# Designing a nanobody against a plasmid activator protein

The surface covered by this nanobody is mostly loop. It offers exposed aromatic rings, prolines, accessible backbone groups and an acidic patch on a short helix. It belongs to the plasmid replication, integration and excision activator from Pseudonocardiales.

Target sequence: MPIIPTRFAAEFGEVFPFGAFVLGVEPSIEFQSDPAAPKRQERDRETNELVWVVRALDANEEAARFGAEFKVKVAAPQQPVPPPKIQGFPYAPVEFEGLTITPYANNRGRIAHSFRAKGLKAPGGSKASRSANSEQKSAA

Starting nanobody: EVQLVESGGGLVQTGDSLRLSCAASGSITGVTSMAWFRQAPGKQRELVARVSHSGSIYYADFAKVRFTISRDTAKQTVYLQMSSLRPEDTAVYYCAVLQGARLYWGQGTQVTVSS

In silico complex, binder last:
């Protein structure tokens, strides 16, 4: 019988063809059945890095009918820094590198998706084309 | 790639009305917002108004009363109806489009309001 993985790799552009925006970044806190227990930040089982939750908004306006906000877990030694907001717009555009998806049944019995990524970056690199001076790092 | 063509600018007198148009073409799938900005001589470019794909609208304070933004999604065109124009509205008006993470600009259209 085949072994079917519970988490699978996905191309960011196929899952989010209209892109995404970052709303915030916070530590991923381990689930605890006792609400009085000390809170502990989740660590990635493979890398032992701290896990962060990136709150994001699907830029597909049709997603607003089904709840456009979603969360992406990222393992990193330091809190990820989101790209800056675009002038005149309340949005910070983002792409998720190394996106993976885990489908699950939510508490209403419907299919939902859990997202993880290896990192986040500015889309297309268009705004990264500007640097004050293109300083070259000489090899020593 | 999104291409933007503005039109409707010109020289008008104080109190006149003017309608700017901006047609978007090219790879326009995933456009989430269309907007008008303006830049007066010696000033920074500033938002005038924006409209989302769903029709949500935001105006800068100076534009709330006298300007109206609208969108024709079938024509992929955004309009700015400007009324009761004043000399301080003199600027280059730019169309802008947000497609995912990318912001595209038109070439701009000059609006000049004489006393």
């Amino acid at each position: 019988m085949p072994i079917i993985p519970t988490r699978f790799a996905a191309e960011f552009g196929e899952v989010f063809p209209f892109g995404a925006f970052v709303l915030g970044v916070e530590p991923s806190i381990e689930f605890q059945s006792d609400p009085a227990a000390p809170k502990r930040q989740e660590r990635d089982r493979e890398t032992n890095e701290l896990v962060w939750v990136v709150r994001a908004l699907d830029a597909n306006e049709e997603a607003a009918r089904f709840g456009a906000e979603f969360k992406v877990k990222v393992a990193a030694p330091q809190q990820p820094v989101p790209p800056p907001k675009i002038q005149g717009f309340p949005y910070a555009p983002v792409e998720f590198e190394g996106l993976t998806i885990t489908p699950y049944a939510n508490n209403r019995g419907r299919i939902a998706h859990s997202f993880r990524a290896k990192g986040l970056k500015a889309p297309g690199g268009s705004k990264a084309s500007r640097s004050a001076n293109s300083e070259q790092k000489s090899a020593a | 790639e999104v291409q933007l063509v503005e039109s409707g600018g010109g020289l008008v007198q104080t109190g006149d009305s003017l309608r700017l148009s901006c047609a978007a073409s090219g790879s326009i799938t995933g456009v989430t917002s269309m907007a008008w900005f303006r830049q007066a001589p010696g000033k920074q470019r500033e938002l005038v108004a924006r409209v989302s794909h769903s029709g949500s609208i935001y105006y800068a304070d100076f534009a709330k009363v006298r300007f109206t933004i609208s969108r024709d999604t079938a024509k992929q065109t955004v309009y700015l109806q400007m009324s009761s124009l004043r000399p301080e509205d003199t600027a280059v008006y730019y169309c802008a489009v947000l497609q995912g993470a990318r912001l595209y600009w038109g070439q701009g259209t000059q609006v000049t309001v004489s006393s």

Residues are numbered sequentially along each chain, without an antibody numbering scheme. All structures and effects here are computed predictions that no experiment has verified. Each mutant of the binder is made from, and compared with, the best design so far, called the reference.

## 1. S56R and G100S

Binder Ser56, in CDR2, has no stable contact, while Gly100, in CDR3, grazes target Phe18 and Phe21. Together the mutations are predicted to make the nanobody bind better, and the mutant becomes the reference.

Ser100 hydrogen-bonds to the backbone of target Pro17. Arg56 only brushes target Glu61, but binder Ser52 and Ser54 gain hydrogen bonds to it. Either set of polar contacts could explain the gain.

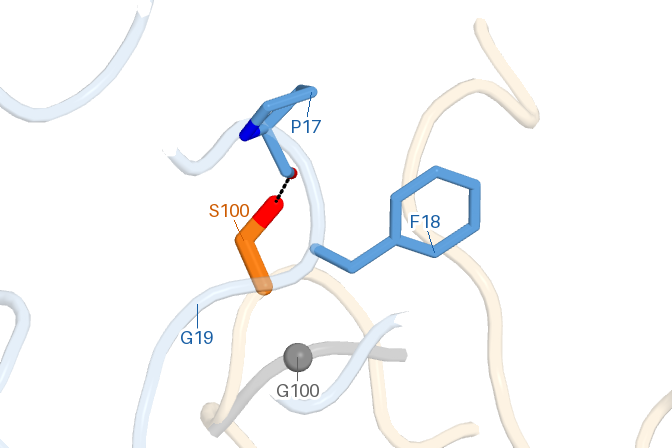
G100S beside target Pro17, Phe18 and Gly19, with the old side chain gray, the new one orange and target residues blue. The close-ups each come from a single predicted structure, whose polar contacts are dashed; some don't hold up in repeat predictions, and the text doesn't count them.

## 2. H53R and A101G

His53, in CDR2, lightly touches target Glu61, and Ala101, in CDR3, rests on target Phe21 and Pro93. Following both mutations, the binder is expected to bind about as strongly as before, so the reference stands.

Arg53 packs on target Phe18 and bonds through its backbone to Glu61, while Gly101 keeps only glancing contacts. The effects may cancel, or both may be small.

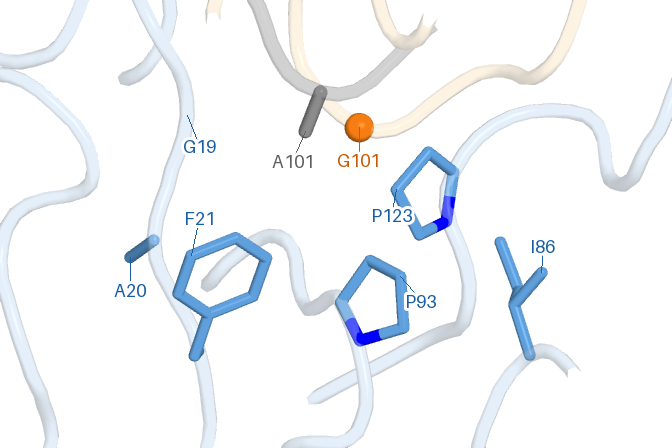
A101G near target Phe21, Ile86, Pro93 and Pro123.

## 3. S100G

This reversion removes the serine that bonds to the backbone of target Pro17. In the modelled complex it reduces affinity, and Ser100 stays.

Glycine merely skims target Phe18, Phe21 and Ala59, and binder Ser54 and Arg102 each lose a contact. The serine's value is now isolated: its hydroxyl probably anchors CDR3.

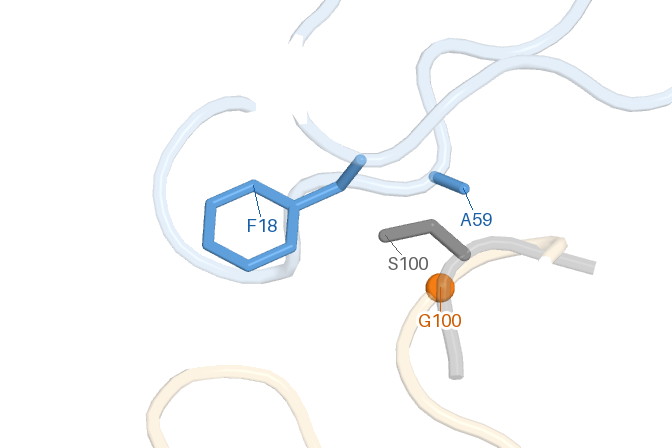
S100G with target Phe18 and Ala59.

## 4. R102Y

Arg102, in CDR3, lies against target Pro123 and Gly124. Relative to the reference, R102Y sharply lowers predicted affinity and is dropped.

No reliable pose emerges, so any explanation is tentative. A flexible arginine may follow this loop more easily than a rigid ring can.

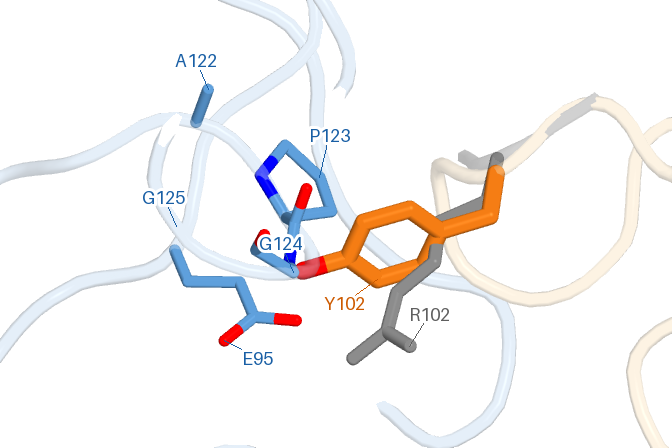
R102Y superimposed on the reference pose, near target Pro123, Gly124 and Gly125.

## 5. G30V

Gly30, in CDR1, just reaches target Pro17 and Phe18. Valine is predicted to make the nanobody bind much worse and is not kept.

The mutant cannot be placed with confidence. Valine branches next to the backbone, which might restrict the shape of CDR1.

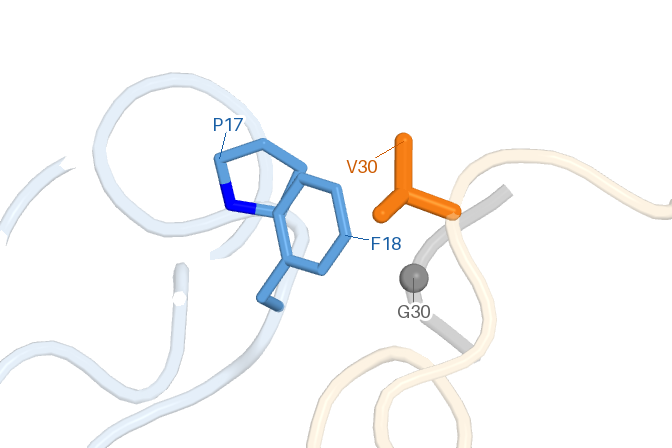
G30V superimposed on the reference pose, beside target Pro17 and Phe18.

## 6. S52A

Ser52, in CDR2, donates a hydrogen bond to target Glu61. Following S52A, modelled binding is far weaker, so the serine remains.

The bound arrangement is uncertain. Since alanine is serine without its hydroxyl, the bond to the carboxylate is probably important.

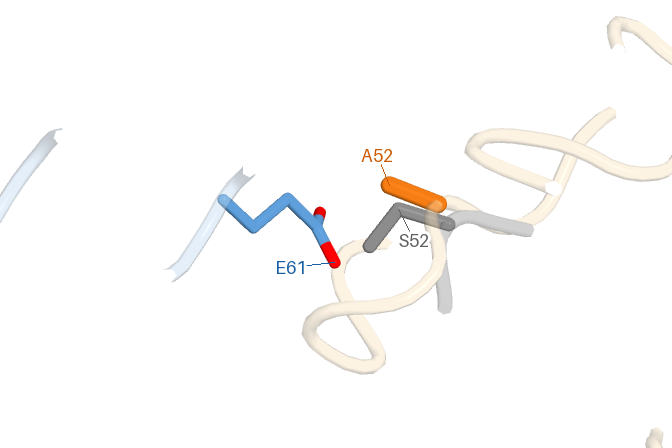
S52A superimposed on the reference pose, beside target Glu61.

## 7. G30Y

Tyrosine replaces the glycine that grazes target Pro17 and Phe18. The change enhances predicted affinity and enters the reference.

Tyr30 packs on both residues, although binder Thr32 leaves target Phe18 and Ala101 leaves target Pro93. Aromatic rings pair well with proline and phenylalanine, and tyrosine lacks valine's branch beside the backbone, which may explain their different results.

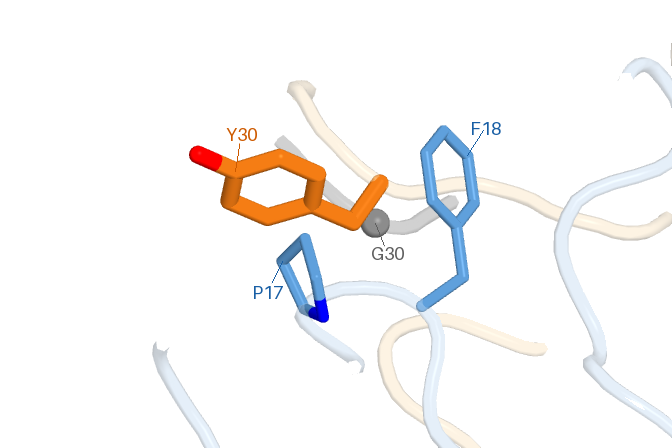
G30Y with target Pro17 and Phe18.

## 8. R102Y with Tyr30 present

In this reference, Arg102 packs on target Pro123. Against that baseline, R102Y lowers computed affinity and is discarded.

Tyr102 sits on target Gly124 instead, and CDR2 rearranges its contacts with target Phe18 and Glu61. Two backgrounds now favor arginine, perhaps because it fits better against Pro123.

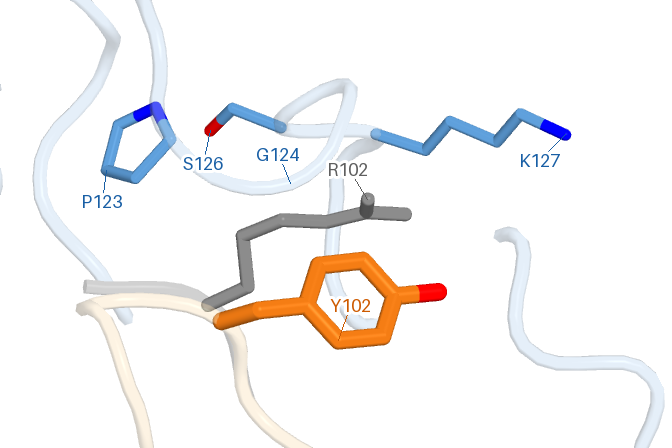
R102Y near target Pro123, Gly124, Ser126 and Lys127.

## 9. L98I

Leu98, in CDR3, packs on target Phe21 and Phe89. Its isomer isoleucine is expected to make the nanobody bind much worse, and leucine is retained.

Ile98 keeps Phe89 but loses Phe21, and the binder shifts, picking up contacts with target Phe18 and Gly125. Shape apparently matters here as well as hydrophobicity.

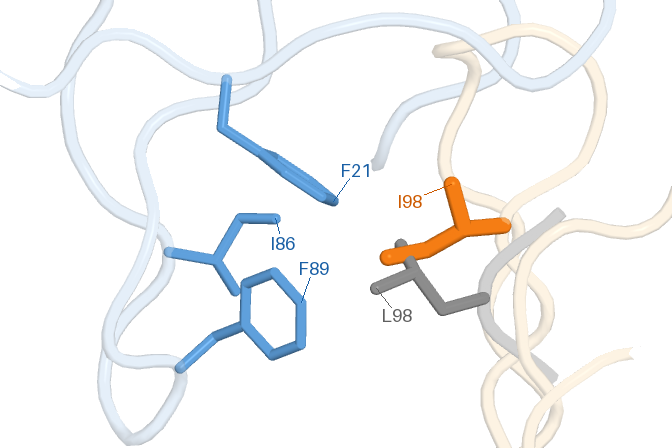
L98I among target Phe21, Ile86 and Phe89.

## 10. Y30K and S100V

Tyr30 covers target Pro17 and Phe18, and Ser100 bonds to the Pro17 backbone. Following these mutations, predicted binding is far weaker, and neither is kept.

The pose moves. Lys30 still packs on both residues, but Val100 has no hydroxyl and makes only faint contacts. The lost bond is a plausible cause, though the lost ring may contribute.

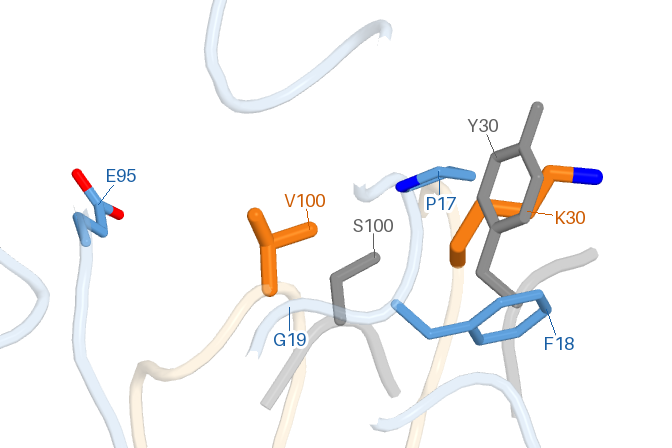
Y30K and S100V near target Pro17, Phe18, Gly19 and Glu95.

## 11. Y30E and S54N

Tyr30 rests on target Pro17 and Phe18, while Ser54, in CDR2, bonds to target Glu61 through both side chain and backbone. In the model this pair greatly reduces affinity, and the reference is unchanged.

There is no trustworthy pose to inspect. A carboxylate is a poor partner for nonpolar rings, but Asn54 could also be responsible.

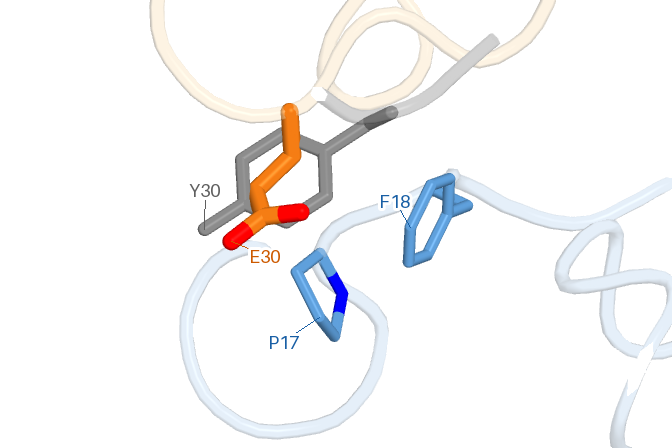
Y30E beside target Pro17 and Phe18.

## 12. S33F

Ser33, in CDR1, lies against target Phe89. Compared with the reference, S33F raises predicted affinity and is carried forward.

Phe33 packs on the same ring, probably covering more of it. The binder repositions, with Leu98 leaving target Phe89 and framework Arg45 losing its backbone bond to target Gln87.

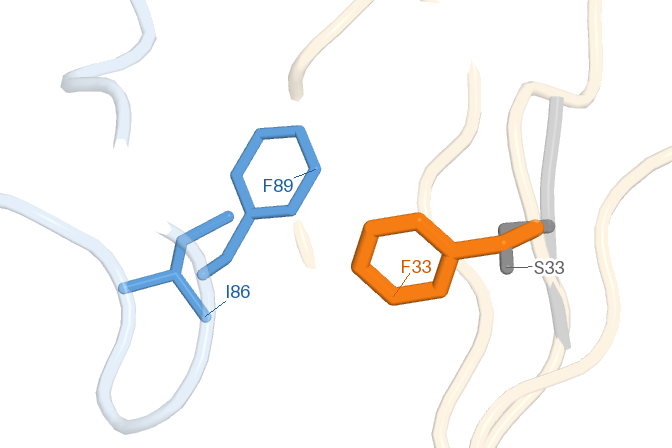
S33F with target Ile86 and Phe89.

## 13. F33I

Isoleucine replaces the ring that packs on target Phe89. It is predicted to make the nanobody bind much worse, so Phe33 stays.

Ile33 still touches Phe89, joined by binder Phe37 and Leu103. In the shifted pose, however, Thr32 loses a bond to the backbone of target Ala59, and Leu98 loses target Ile86. A flat ring seems to seat the binder better than a branched chain.

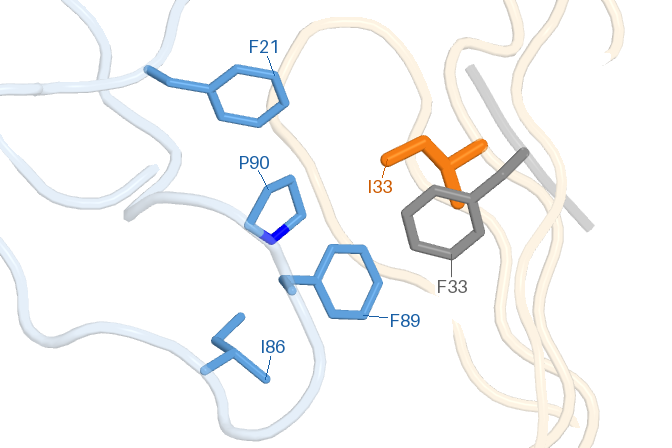
F33I among target Phe21, Ile86, Phe89 and Pro90.

## 14. H53R and S100G

His53 bonds through its backbone to target Glu61, and Ser100 to the backbone of target Pro17. Following both mutations, the binder is expected to bind far more weakly, and they are set aside.

The pose changes. Arg53 keeps its bond and adds packing on target Phe18, whereas Gly100 loses its bond. S100G was harmful alone, making it the likelier cause.

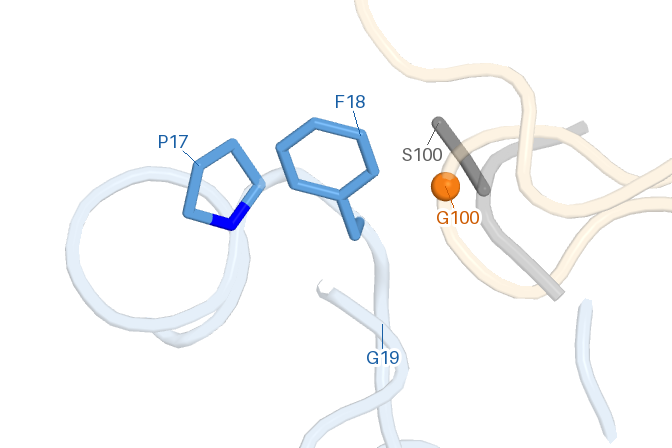
S100G near target Pro17, Phe18 and Gly19.

## 15. A101G

Ala101 now packs on target Gly19 and Pro123 and forms a backbone-to-backbone hydrogen bond with target Phe18. In the modelled complex, A101G is roughly affinity-neutral, and the reference keeps alanine.

Despite a shift in pose, glycine preserves the bond while losing the packing. The methyl group appears to add little.

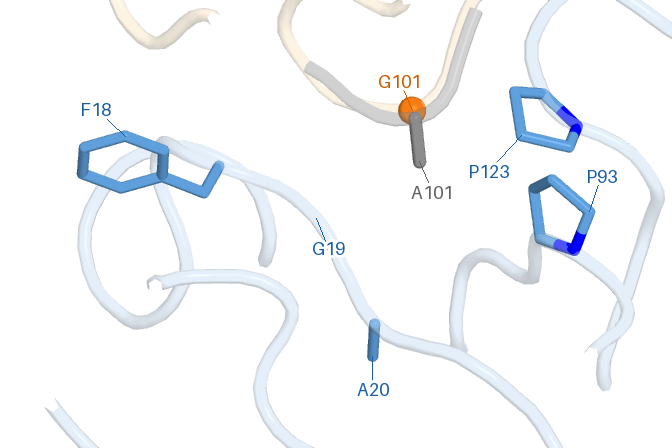
A101G with target Phe18, Gly19, Pro93 and Pro123.

## 16. H53R and S54L

His53 and Ser54 both bond to target Glu61 through their backbones, and Ser54 also uses its hydroxyl. With the reference as baseline, the pair raises predicted affinity and is adopted.

Both backbone bonds survive. Arg53 forms a salt bridge with target Glu62 and packs on it and Phe18, while Leu54 lies along both glutamates. As the binder shifts, framework Phe37, Arg45 and Trp105 gain contacts with target Gln87 and Gly88. Charge pairing and added packing may both help, but neither mutation is tested alone.

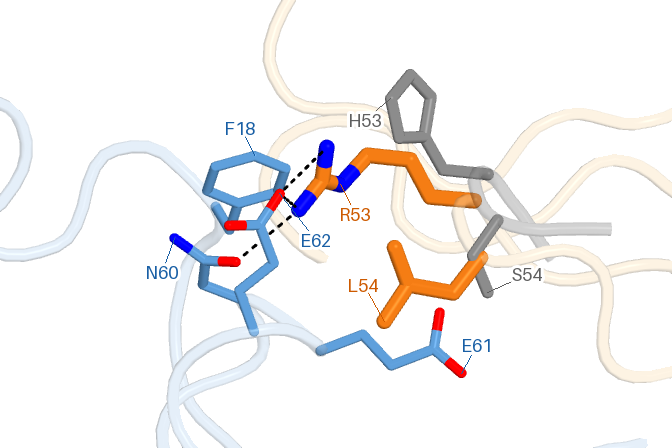
H53R and S54L near target Phe18, Asn60, Glu61 and Glu62.

## 17. R50K and L54P

Arg50, in CDR2, bonds to the backbone of target Gly88 and packs on Phe89. Leu54 covers target Glu61 and Glu62 and bonds to Glu61 through its backbone. The mutations are predicted to make the nanobody bind much worse, and neither is kept.

Both new residues make only slight contact, and the displaced framework loses its packing on target Gln87 and Gly88. Lysine is shorter than arginine and proline has no backbone NH to donate, so either could be responsible.

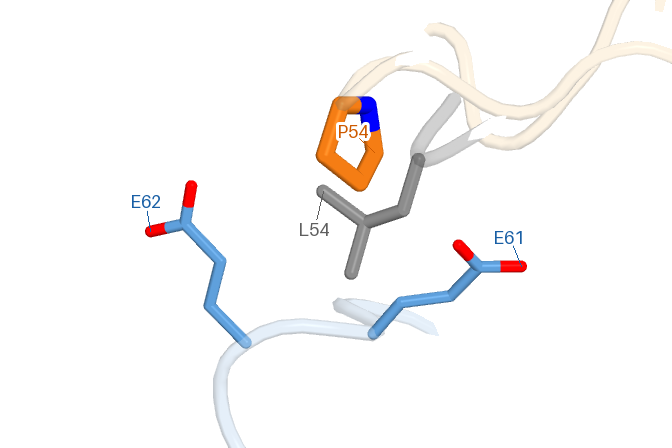
L54P beside target Glu61 and Glu62.

## What this target wants

The best design is mutant 16, carrying G30Y, S33F, H53R, S54L, S56R and G100S. It has a confidently modelled interface and is predicted to bind far better than the starting nanobody.

Final nanobody: EVQLVESGGGLVQTGDSLRLSCAASGSITYVTFMAWFRQAPGKQRELVARVSRLGRIYYADFAKVRFTISRDTAKQTVYLQMSSLRPEDTAVYYCAVLQSARLYWGQGTQVTVSS

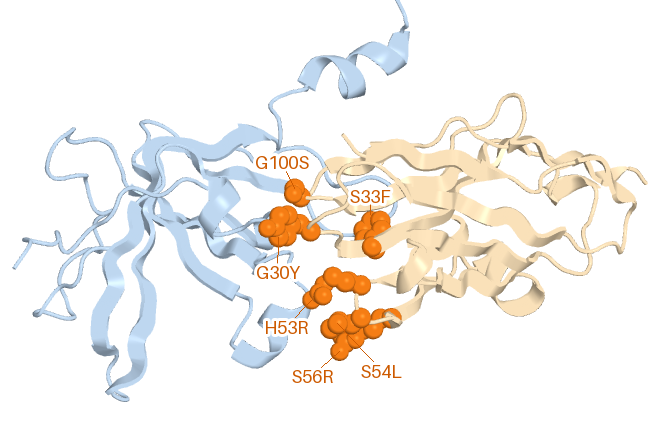
The final complex, with the target pale blue, the binder pale orange and side chains that differ from the start as orange spheres.

The predictions favor aromatic rings against the target's exposed rings: binder Tyr30 on Pro17 and Phe18, and binder Phe33 on Phe89. In CDR3 they favor Leu98 against target Phe21 and Ile86, Arg102 along target Pro123 and Gly124, and the Ser100 hydroxyl on the target Pro17 backbone. Position 101 accepts alanine or glycine.

At the acidic helix, they favor a hydroxyl at binder position 52 for target Glu61. Binder Arg56 and Arg53 form salt bridges with Glu61 and Glu62, with Leu54 alongside, though their separate contributions are unknown. Binder Arg50 and the framework hold the target loop from Gln87 to Phe89.

The predictions argue against side chains branched next to the backbone at binder positions 30, 33 and 98, against tyrosine at 102, and against removing the hydroxyl at 52 or 100. Lysine or glutamate at 30, lysine at 50, and asparagine or proline at 54 are also suspect, but each fared poorly only as part of a pair.